Our target was the bacterial reactive intermediate deaminase TdcF.

Target sequence: MKREVVRVEPISTWLERWKAPASVVTCAGNMVFVSGLPPFDPATGEIAAGASIERQSELVMEQLKLCLVTAGASLDSVMKCNVFCTSAKHFATFNAVYARYFPKDPPTRIFVCIPEWTGPFDVEIDCIAMV

Starting antibody Fv, numbered sequentially along each chain: VH: DVKLVESGGGLVKPGGSLKLSCAASGFTFSDYYMSWVRQTPEKRLEWVAIIKSDEDNKYYSDSVKGRFTISRDNAKNTLYLQMSSLKSEDTAMYYCTRPMVGFFGFHGIGYWGQGTSVTVSS VL: DIQMTQSPASLSASVGETVTITCRASGNINNNLAWYQQKQGKSPQLLVYNANNLEDGVPSRFSGSGSGTQYSLKINSLQPEDFGSYYCQHQHRYSSTFGGGTKLEIK

The predicted pose of the binder on its target:
Amino acid sequence: MKREVVRVEPISTWLERWKAPASVVTCAGNMVFVSGLPPFDPATGEIAAGASIERQSELVMEQLKLCLVTAGASLDSVMKCNVFCTSAKHFATFNAVYARYFPKDPPTRIFVCIPEWTGPFDVEIDCIAMV
Amino acid sequence: DVKLVESGGGLVKPGGSLKLSCAASGFTFSDYYMSWVRQTPEKRLEWVAIIKSDEDNKYYSDSVKGRFTISRDNAKNTLYLQMSSLKSEDTAMYYCTRPMVGFFGFHGIGYWGQGTSVTVSS
Amino acid sequence: DIQMTQSPASLSASVGETVTITCRASGNINNNLAWYQQKQGKSPQLLVYNANNLEDGVPSRFSGSGSGTQYSLKINSLQPEDFGSYYCQHQHRYSSTFGGGTKLEIK
Repeated sequence: MKREVVRVEPISTWLERWKAPASVVTCAGNMVFVSGLPPFDPATGEIAAGASIERQSELVMEQLKLCLVTAGASLDSVMKCNVFCTSAKHFATFNAVYARYFPKDPPTRIFVCIPEWTGPFDVEIDCIAMV
Repeated sequence: DVKLVESGGGLVKPGGSLKLSCAASGFTFSDYYMSWVRQTPEKRLEWVAIIKSDEDNKYYSDSVKGRFTISRDNAKNTLYLQMSSLKSEDTAMYYCTRPMVGFFGFHGIGYWGQGTSVTVSS
Repeated sequence: DIQMTQSPASLSASVGETVTITCRASGNINNNLAWYQQKQGKSPQLLVYNANNLEDGVPSRFSGSGSGTQYSLKINSLQPEDFGSYYCQHQHRYSSTFGGGTKLEIK
């Protein structure tokens, strides 16, 4: 089976503009891998880093959904999510948003707080899904 | 079209106070960090303060800490700078700015207002 | 505290020439450096971010380079609209430091 890169517009174009060394989605066989992405402002392609945790969480979940659908998958086919944030204080707020996207039989998950990372934004999520 | 319009500058005596305002439009104001940068008469650029969408995340340059307060009203799309205990070295053009955040973190300042002038003089 | 030393402070050049402006940091800044152009009577405008990424709409005759503590802005084939002042900037988390500026004047 061949590894293929799936473009997810407009996100793929935004990453290329920055010369970011990451693909948005890769696929092989029936497996789909979605990058951890910052909470983009969908109107502009800038990162909504100043937004509330609720807003940032909504943006990353909508982006995850867009990436999955573009790759021929769906939220129902997600096997694993990795969630990263800047503080444990965000756990309850993130979970409230997250639960709206996985109301039944949620995927396996880890939630990790990172003391430092590259951006001034607060939430990132990646996932692995099946088609 | 991002637009940032400053107001409230003027002439003030040392020790005085002044409150600057910045009206923002063309973007979702509450999604972004906002910042003040000033340009001295010698044309040097100096960062003053930065604020996240909540009031708990504010940061100041050492030269203004304890004297200036950055704040914002997200419902009115307005950024503020309350300046107190003003000194002659605070004389500058004050710019309302919106930092750009991208893959590598802060990418610099993508948007600047036209500035408002503050002169601190006896 | 990272300090930024920008040189030269002023520079005279003719249309069509190539010029280079440099910025030295007092410590390694890991390409976290931006360049700005400020035309007379206007606010600064972003040209380059992360040392070598051109902001959208900036002509390709501008380029940034460097690493570690040494960074440069190069302007190939100067045009009349390129004269003005140039600033480098480093941002460390929430704080930011600017170079002293370079005034680029027509010869």

Every structure and every effect on binding here was predicted by computer rather than measured.

## Design 1: H:Y33T and H:F104L

Once H:Y33T and H:F104L were introduced, the predicted interaction weakened sharply. (H: and L: mark the antibody's heavy and light chains; target residues have no prefix.) In CDR-H1, H:Y33 had rested against A49, G50 and P120 and hydrogen-bonded to the P120 backbone. The shorter threonine only grazed A49 and G50. In CDR-H3, H:L104 gained packing against A20 and P21, but H:F103 left W18 and P21, and H:F106 left P120. The starting antibody remained our baseline.

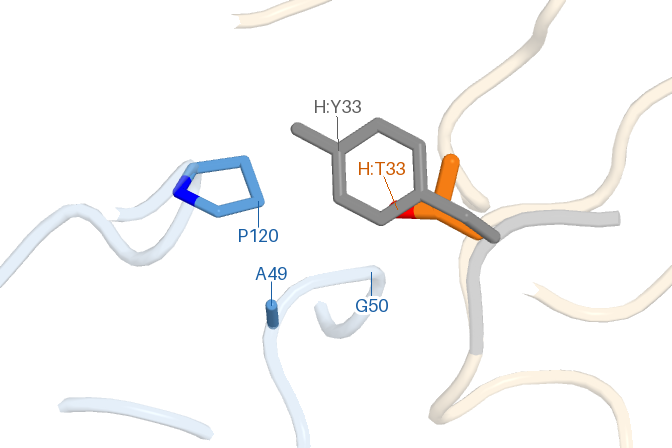
Here is H:Y33T beside A49, G50 and P120, with the old side chain gray, the new one orange and target residues blue. Dashes in these pictures mark polar contacts in a single prediction; the text goes by what most predictions agree on, which may be fewer bonds.

## Design 2: H:G102S, H:F106Y and H:Y111H

This CDR-H3 variant, carrying H:G102S, H:F106Y and H:Y111H, seemingly had lower predicted affinity than the baseline. Serine added packing against W18, and position 111 still only brushed E46. Position 106, however, lost its hold on P120, perhaps because the added hydroxyl suited that nonpolar ring poorly. The salt bridge from L:D56 to R17 also disappeared.

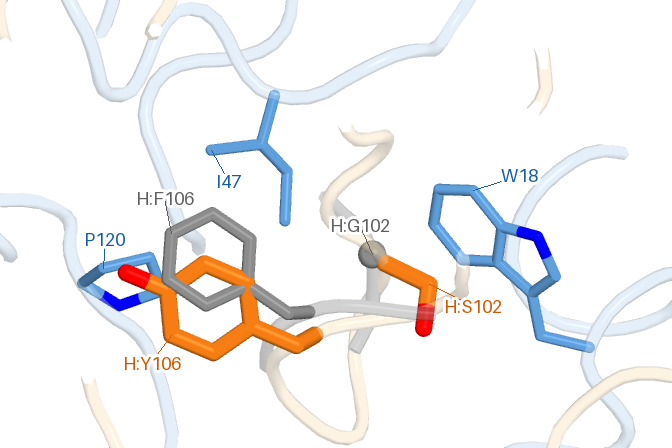
H:G102S and H:F106Y are shown with target residues W18, I47 and P120.

## Design 3: H:Y32F, H:F106E and L:Y49F

With H:Y32F, H:F106E and L:Y49F in place, modelled binding was much weaker than for the baseline. Consider what one hydroxyl had been doing in CDR-H1: H:Y32 hydrogen-bonded to both D41 and T44, whereas phenylalanine kept only the packing against E46. H:E106 still touched P120, but brought a charge to a nonpolar contact. Either change could have outweighed the new packing of framework residue L:F49 against W18.

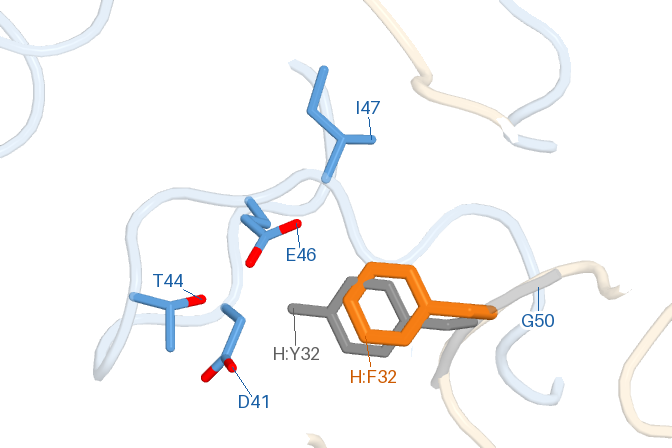
H:Y32F appears among target residues D41, T44, E46, I47 and G50.

## Design 4: H:Y32K and H:K52L

Once H:Y32K and H:K52L went in, the computed interaction weakened greatly. No reliable pose emerged, so we could reason only from the old contacts. Lysine replaced the tyrosine that had engaged D41, T44 and E46, and leucine removed the CDR-H2 charge that had paired with D122. Both losses plausibly mattered.

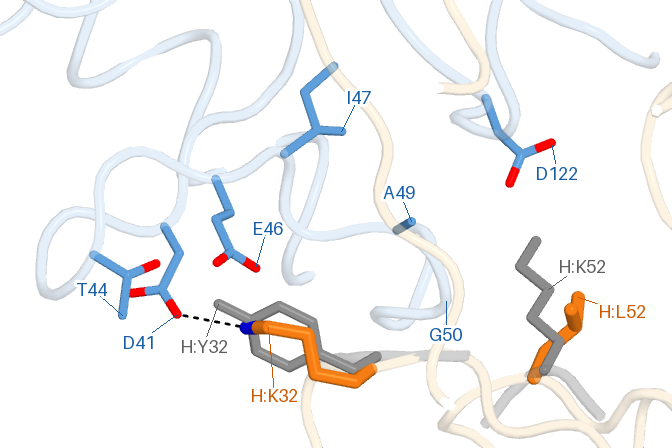
H:Y32K and H:K52L are shown with target residues including D41, T44, E46 and D122.

## Design 5: H:S30K, H:Y33S and H:F106R

The predicted affinity of the H:S30K, H:Y33S and H:F106R variant appeared far lower than the baseline's. H:S30 had only skimmed G50 and A51, but H:Y33 and H:F106 had both pressed on P120. Aromatic rings pack well against proline, so exchanging both for polar side chains may have been costly. The new complex was too uncertain to check that idea.

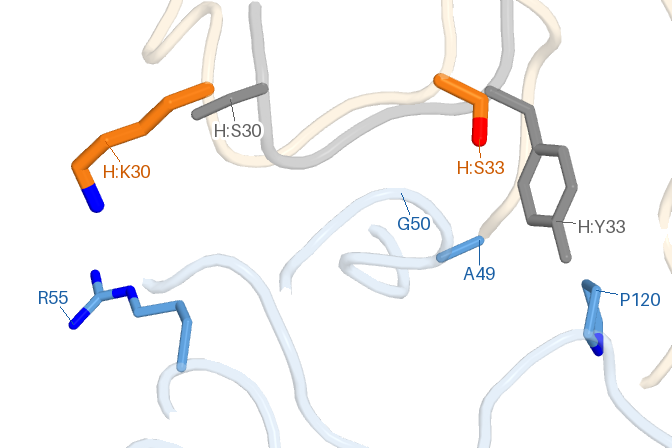
H:Y33S and H:S30K appear with target residues A49, G50, R55 and P120.

## Design 6: H:Y33W, H:S53T and H:G102M

With H:Y33W, H:S53T and H:G102M in place, binding was predicted to be far weaker than for the baseline. All three added bulk. H:Y33 and H:S53 had sat directly against G50, while H:G102 had lain near W18 and I47. Crowding was one possible explanation, although the antibody could not be placed with confidence.

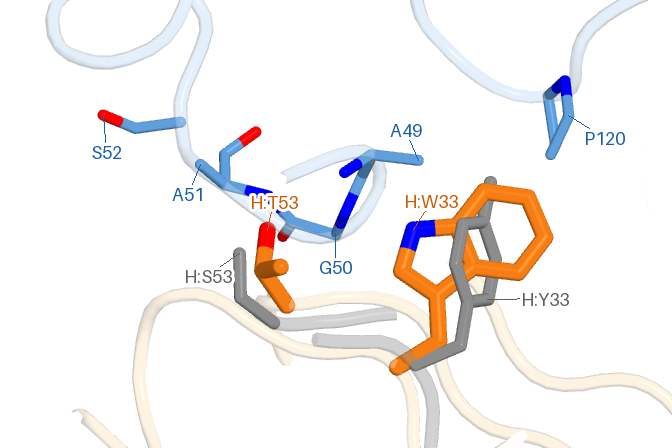
H:Y33W and H:S53T are laid onto the baseline's pose, beside target residues A49, G50, A51, S52 and P120.

## Design 7: H:S30K, H:D31K and H:K52Y

Once H:S30K, H:D31K and H:K52Y were introduced, the modelled interaction weakened severely. The baseline had salt bridges from H:D31 to R55 and from H:K52 to D122. These substitutions removed the antibody's half of each and put two lysines in the stretch of CDR-H1 near the positive R55. Without a trustworthy pose, repulsion remained an inference.

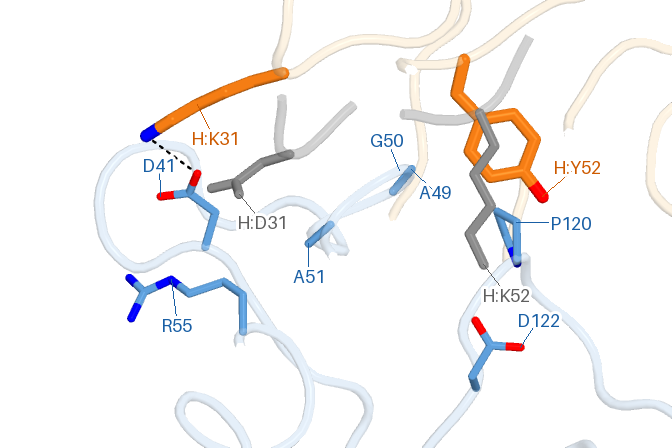
H:D31K and H:K52Y are shown with target residues including D41, G50, R55 and D122.

## Design 8: H:D31R, H:F103L and H:Y111A

Seemingly, the H:D31R, H:F103L and H:Y111A variant had much lower computed affinity than the baseline. Again, a positive residue replaced the partner of R55. Leucine also replaced a ring that had touched W18, A20 and P21, and alanine trimmed a marginal neighbour of E46. The charge reversal was a reasonable suspect, but no dependable structure was available to support it.

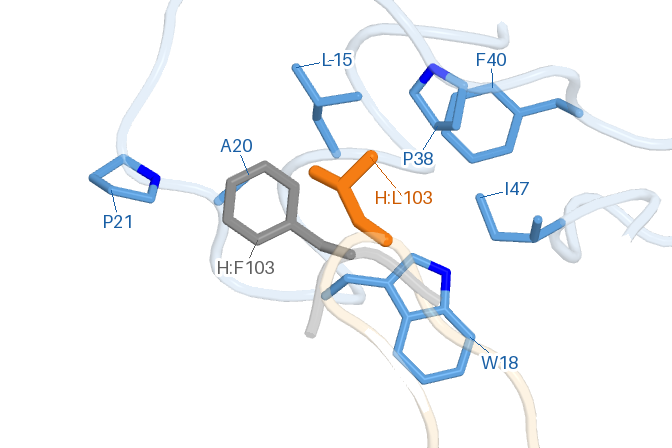
H:F103L appears with target residues including L15, W18, A20, P21 and P38.

## Design 9: H:Y33G, H:S53T and H:Y111W

With H:Y33G, H:S53T and H:Y111W in place, expected binding fell far below that of the baseline. Glycine at 33 made no lasting contact, and threonine at 53 touched G50 without serine's hydrogen bonds. H:Y32 also lost its bond to T44, and H:F106 came off P120. Tryptophan did settle against E46, but apparently could not compensate for the loosened grip elsewhere.

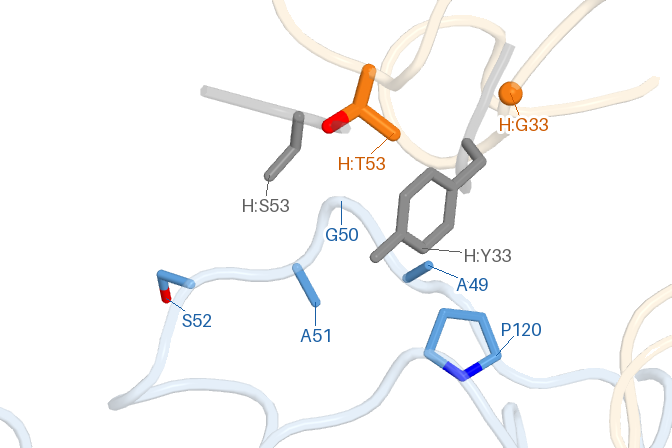
H:S53T and H:Y33G are shown beside target residues A49, G50, A51, S52 and P120.

## Design 10: H:Y32S, H:G102D and L:Y49E

Once H:Y32S, H:G102D and L:Y49E were made, the predicted interaction weakened. Serine, presumably too short to reach, lost the tyrosine's contacts with D41, T44 and E46. Aspartate at 102 met W18, but H:H107 lost its packing there, and L:E49 found no consistent partner. Neither new acid formed a salt bridge with the target.

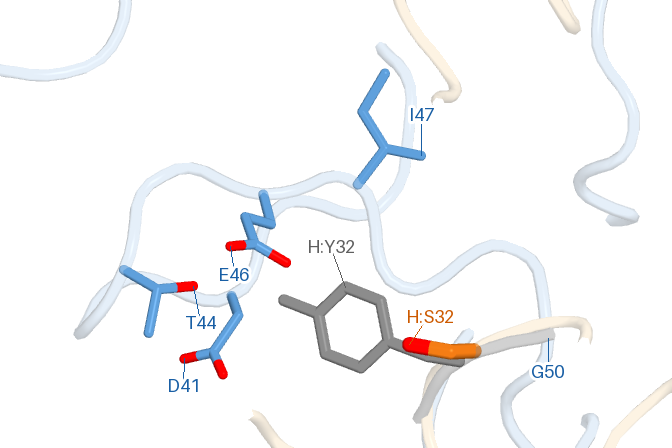
H:Y32S appears with target residues D41, T44, E46, I47 and G50.

## Design 11: H:S53L and H:H107W

The modelled affinity of the H:S53L and H:H107W variant seemed lower than the baseline's. Tryptophan lay against W18, as histidine had, and CDR-H3 gained some contacts while shedding others. In CDR-H2, leucine gave up serine's hydrogen bonding to the G50 backbone, suggesting that a small polar residue fitted this spot better.

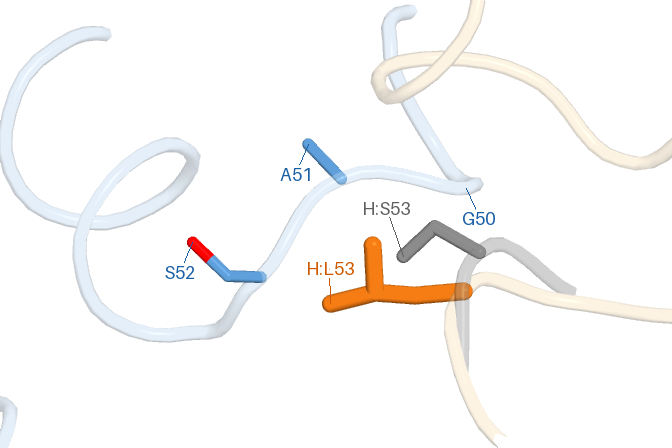
H:S53L is shown next to target residues G50, A51 and S52.

## Design 12: H:H107L, H:Y111H and L:N53I

With H:H107L, H:Y111H and L:N53I in place, computed binding was weaker than for the baseline. Leucine preserved the packing against W18, and position 111 stayed peripheral. In CDR-L2, however, L:N53 had hydrogen-bonded to the W18 backbone, which an isoleucine side chain cannot do. That loss may have contributed, along with H:F103 leaving P21.

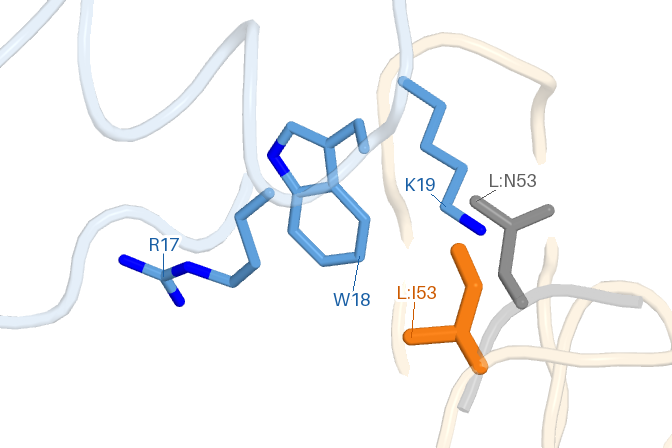
L:N53I appears beside target residues R17, W18 and K19.

## Design 13: H:D31Y and H:H107M

Once H:D31Y and H:H107M were introduced, the predicted interaction strengthened. H:D31 had paired with R55, but it had also sat near the negative D41. Tyrosine packed against D41, A48, A51 and R55, hydrogen-bonded to R55, and kept the backbone bonds to G50 and A51. Relief of charge repulsion probably helped, although neither substitution was tested alone. Methionine maintained the W18 contact, and H:F103 reached the target's L15. Both substitutions were carried forward as the new baseline.

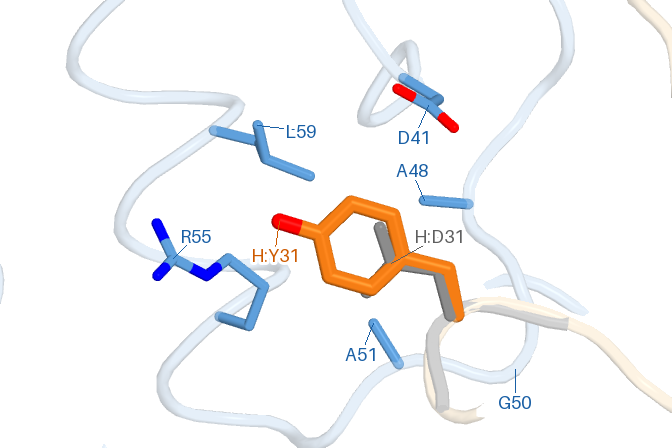
H:D31Y is shown among target residues D41, A48, G50, A51, R55 and L59.

## Design 14: H:Y31M, H:Y33L and H:F104I

Compared with that new baseline, the H:Y31M, H:Y33L and H:F104I variant seemingly had lower predicted affinity. Methionine held on to D41 and A48 but lost R55. Leucine at 33 still covered A49 and G50 without reaching P120, and position 104 remained marginal. H:F106 also left P120, while L:Y94 moved against it. The contacts singled out no one cause, and none of these substitutions was kept.

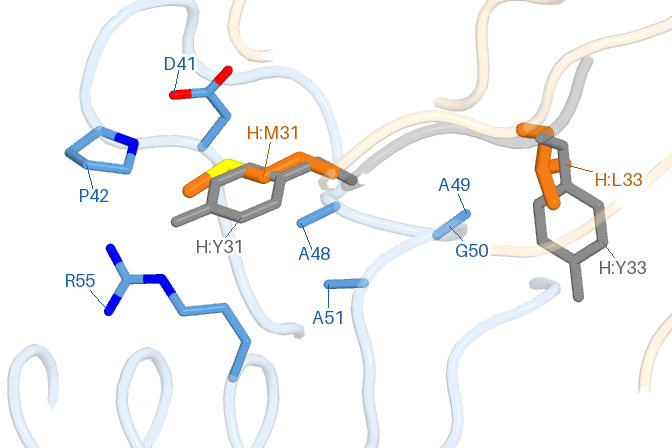
H:Y31M and H:Y33L appear with target residues including D41, A48, A49, G50 and R55.

## Design 15: H:Y31L, H:F103L and L:Y94L

With H:Y31L, H:F103L and L:Y94L in place, modelled binding was stronger than for the baseline. Leucine at 31 retained the packing against D41 and A48 and the backbone bonds to G50 and A51, so contact with R55 appeared dispensable. H:L103 nestled against W18, P38 and I47, and both its backbone and that of H:G105 hydrogen-bonded to T118. In CDR-L3, position 94 lost only a faint touch on P120.

The reseated CDR-H3 may have outweighed the loss of H:Y33's contacts with P120 and H:V101's backbone bond to I47. Notice that H:F103L had also appeared in design 8, with different companions and the opposite outcome. All three substitutions were kept.

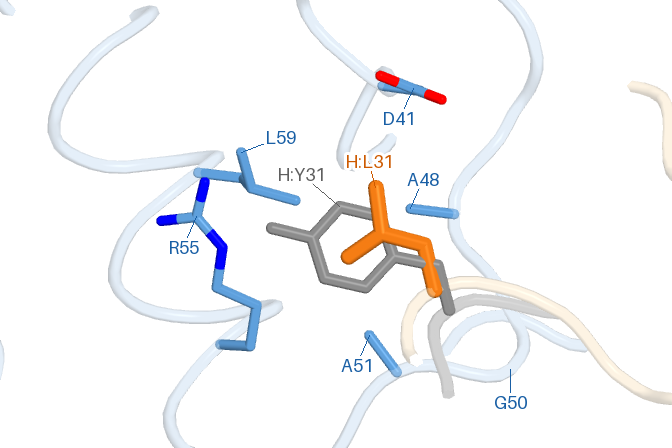
H:Y31L is shown with target residues D41, A48, G50, A51, R55 and L59.

## What the predictions favored

Design 15 was the best overall, differing from the start by H:D31L, H:F103L, H:H107M and L:Y94L.

Its sequence: VH: DVKLVESGGGLVKPGGSLKLSCAASGFTFSLYYMSWVRQTPEKRLEWVAIIKSDEDNKYYSDSVKGRFTISRDNAKNTLYLQMSSLKSEDTAMYYCTRPMVGLFGFMGIGYWGQGTSVTVSS VL: DIQMTQSPASLSASVGETVTITCRASGNINNNLAWYQQKQGKSPQLLVYNANNLEDGVPSRFSGSGSGTQYSLKINSLQPEDFGSYYCQHQHRLSSTFGGGTKLEIK

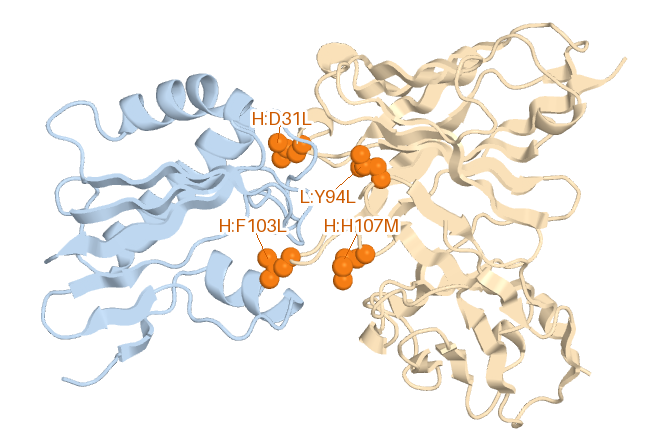
The whole final complex is shown with the target pale blue, the antibody pale orange and the side chains that differ from the start as orange spheres.

So what did this target want? Because substitutions always came in groups, these lessons are inferences. The predictions favored a heavy-chain grip on the target's stretch from D41 to A51: uncharged leucine or tyrosine at H:31, tyrosine at H:32 bonding to D41 and T44, tyrosine at H:33 covering A49 and G50, and a small serine at H:53 beside G50. Salt bridges from H:K52 to D122 and H:R98 to E46 flanked that grip, though H:R98 was never varied.

In CDR-H3, they favored nonpolar side chains, with H:M100, H:V101, H:L103, H:F104 and H:F106 spread over W18, P38, I47, T118 and P120. The changes to avoid, each seen only in designs predicted to bind more weakly, were a positive charge at H:31, a more polar residue at H:106, and any of the tested replacements for H:Y32, H:Y33, H:K52 or H:S53.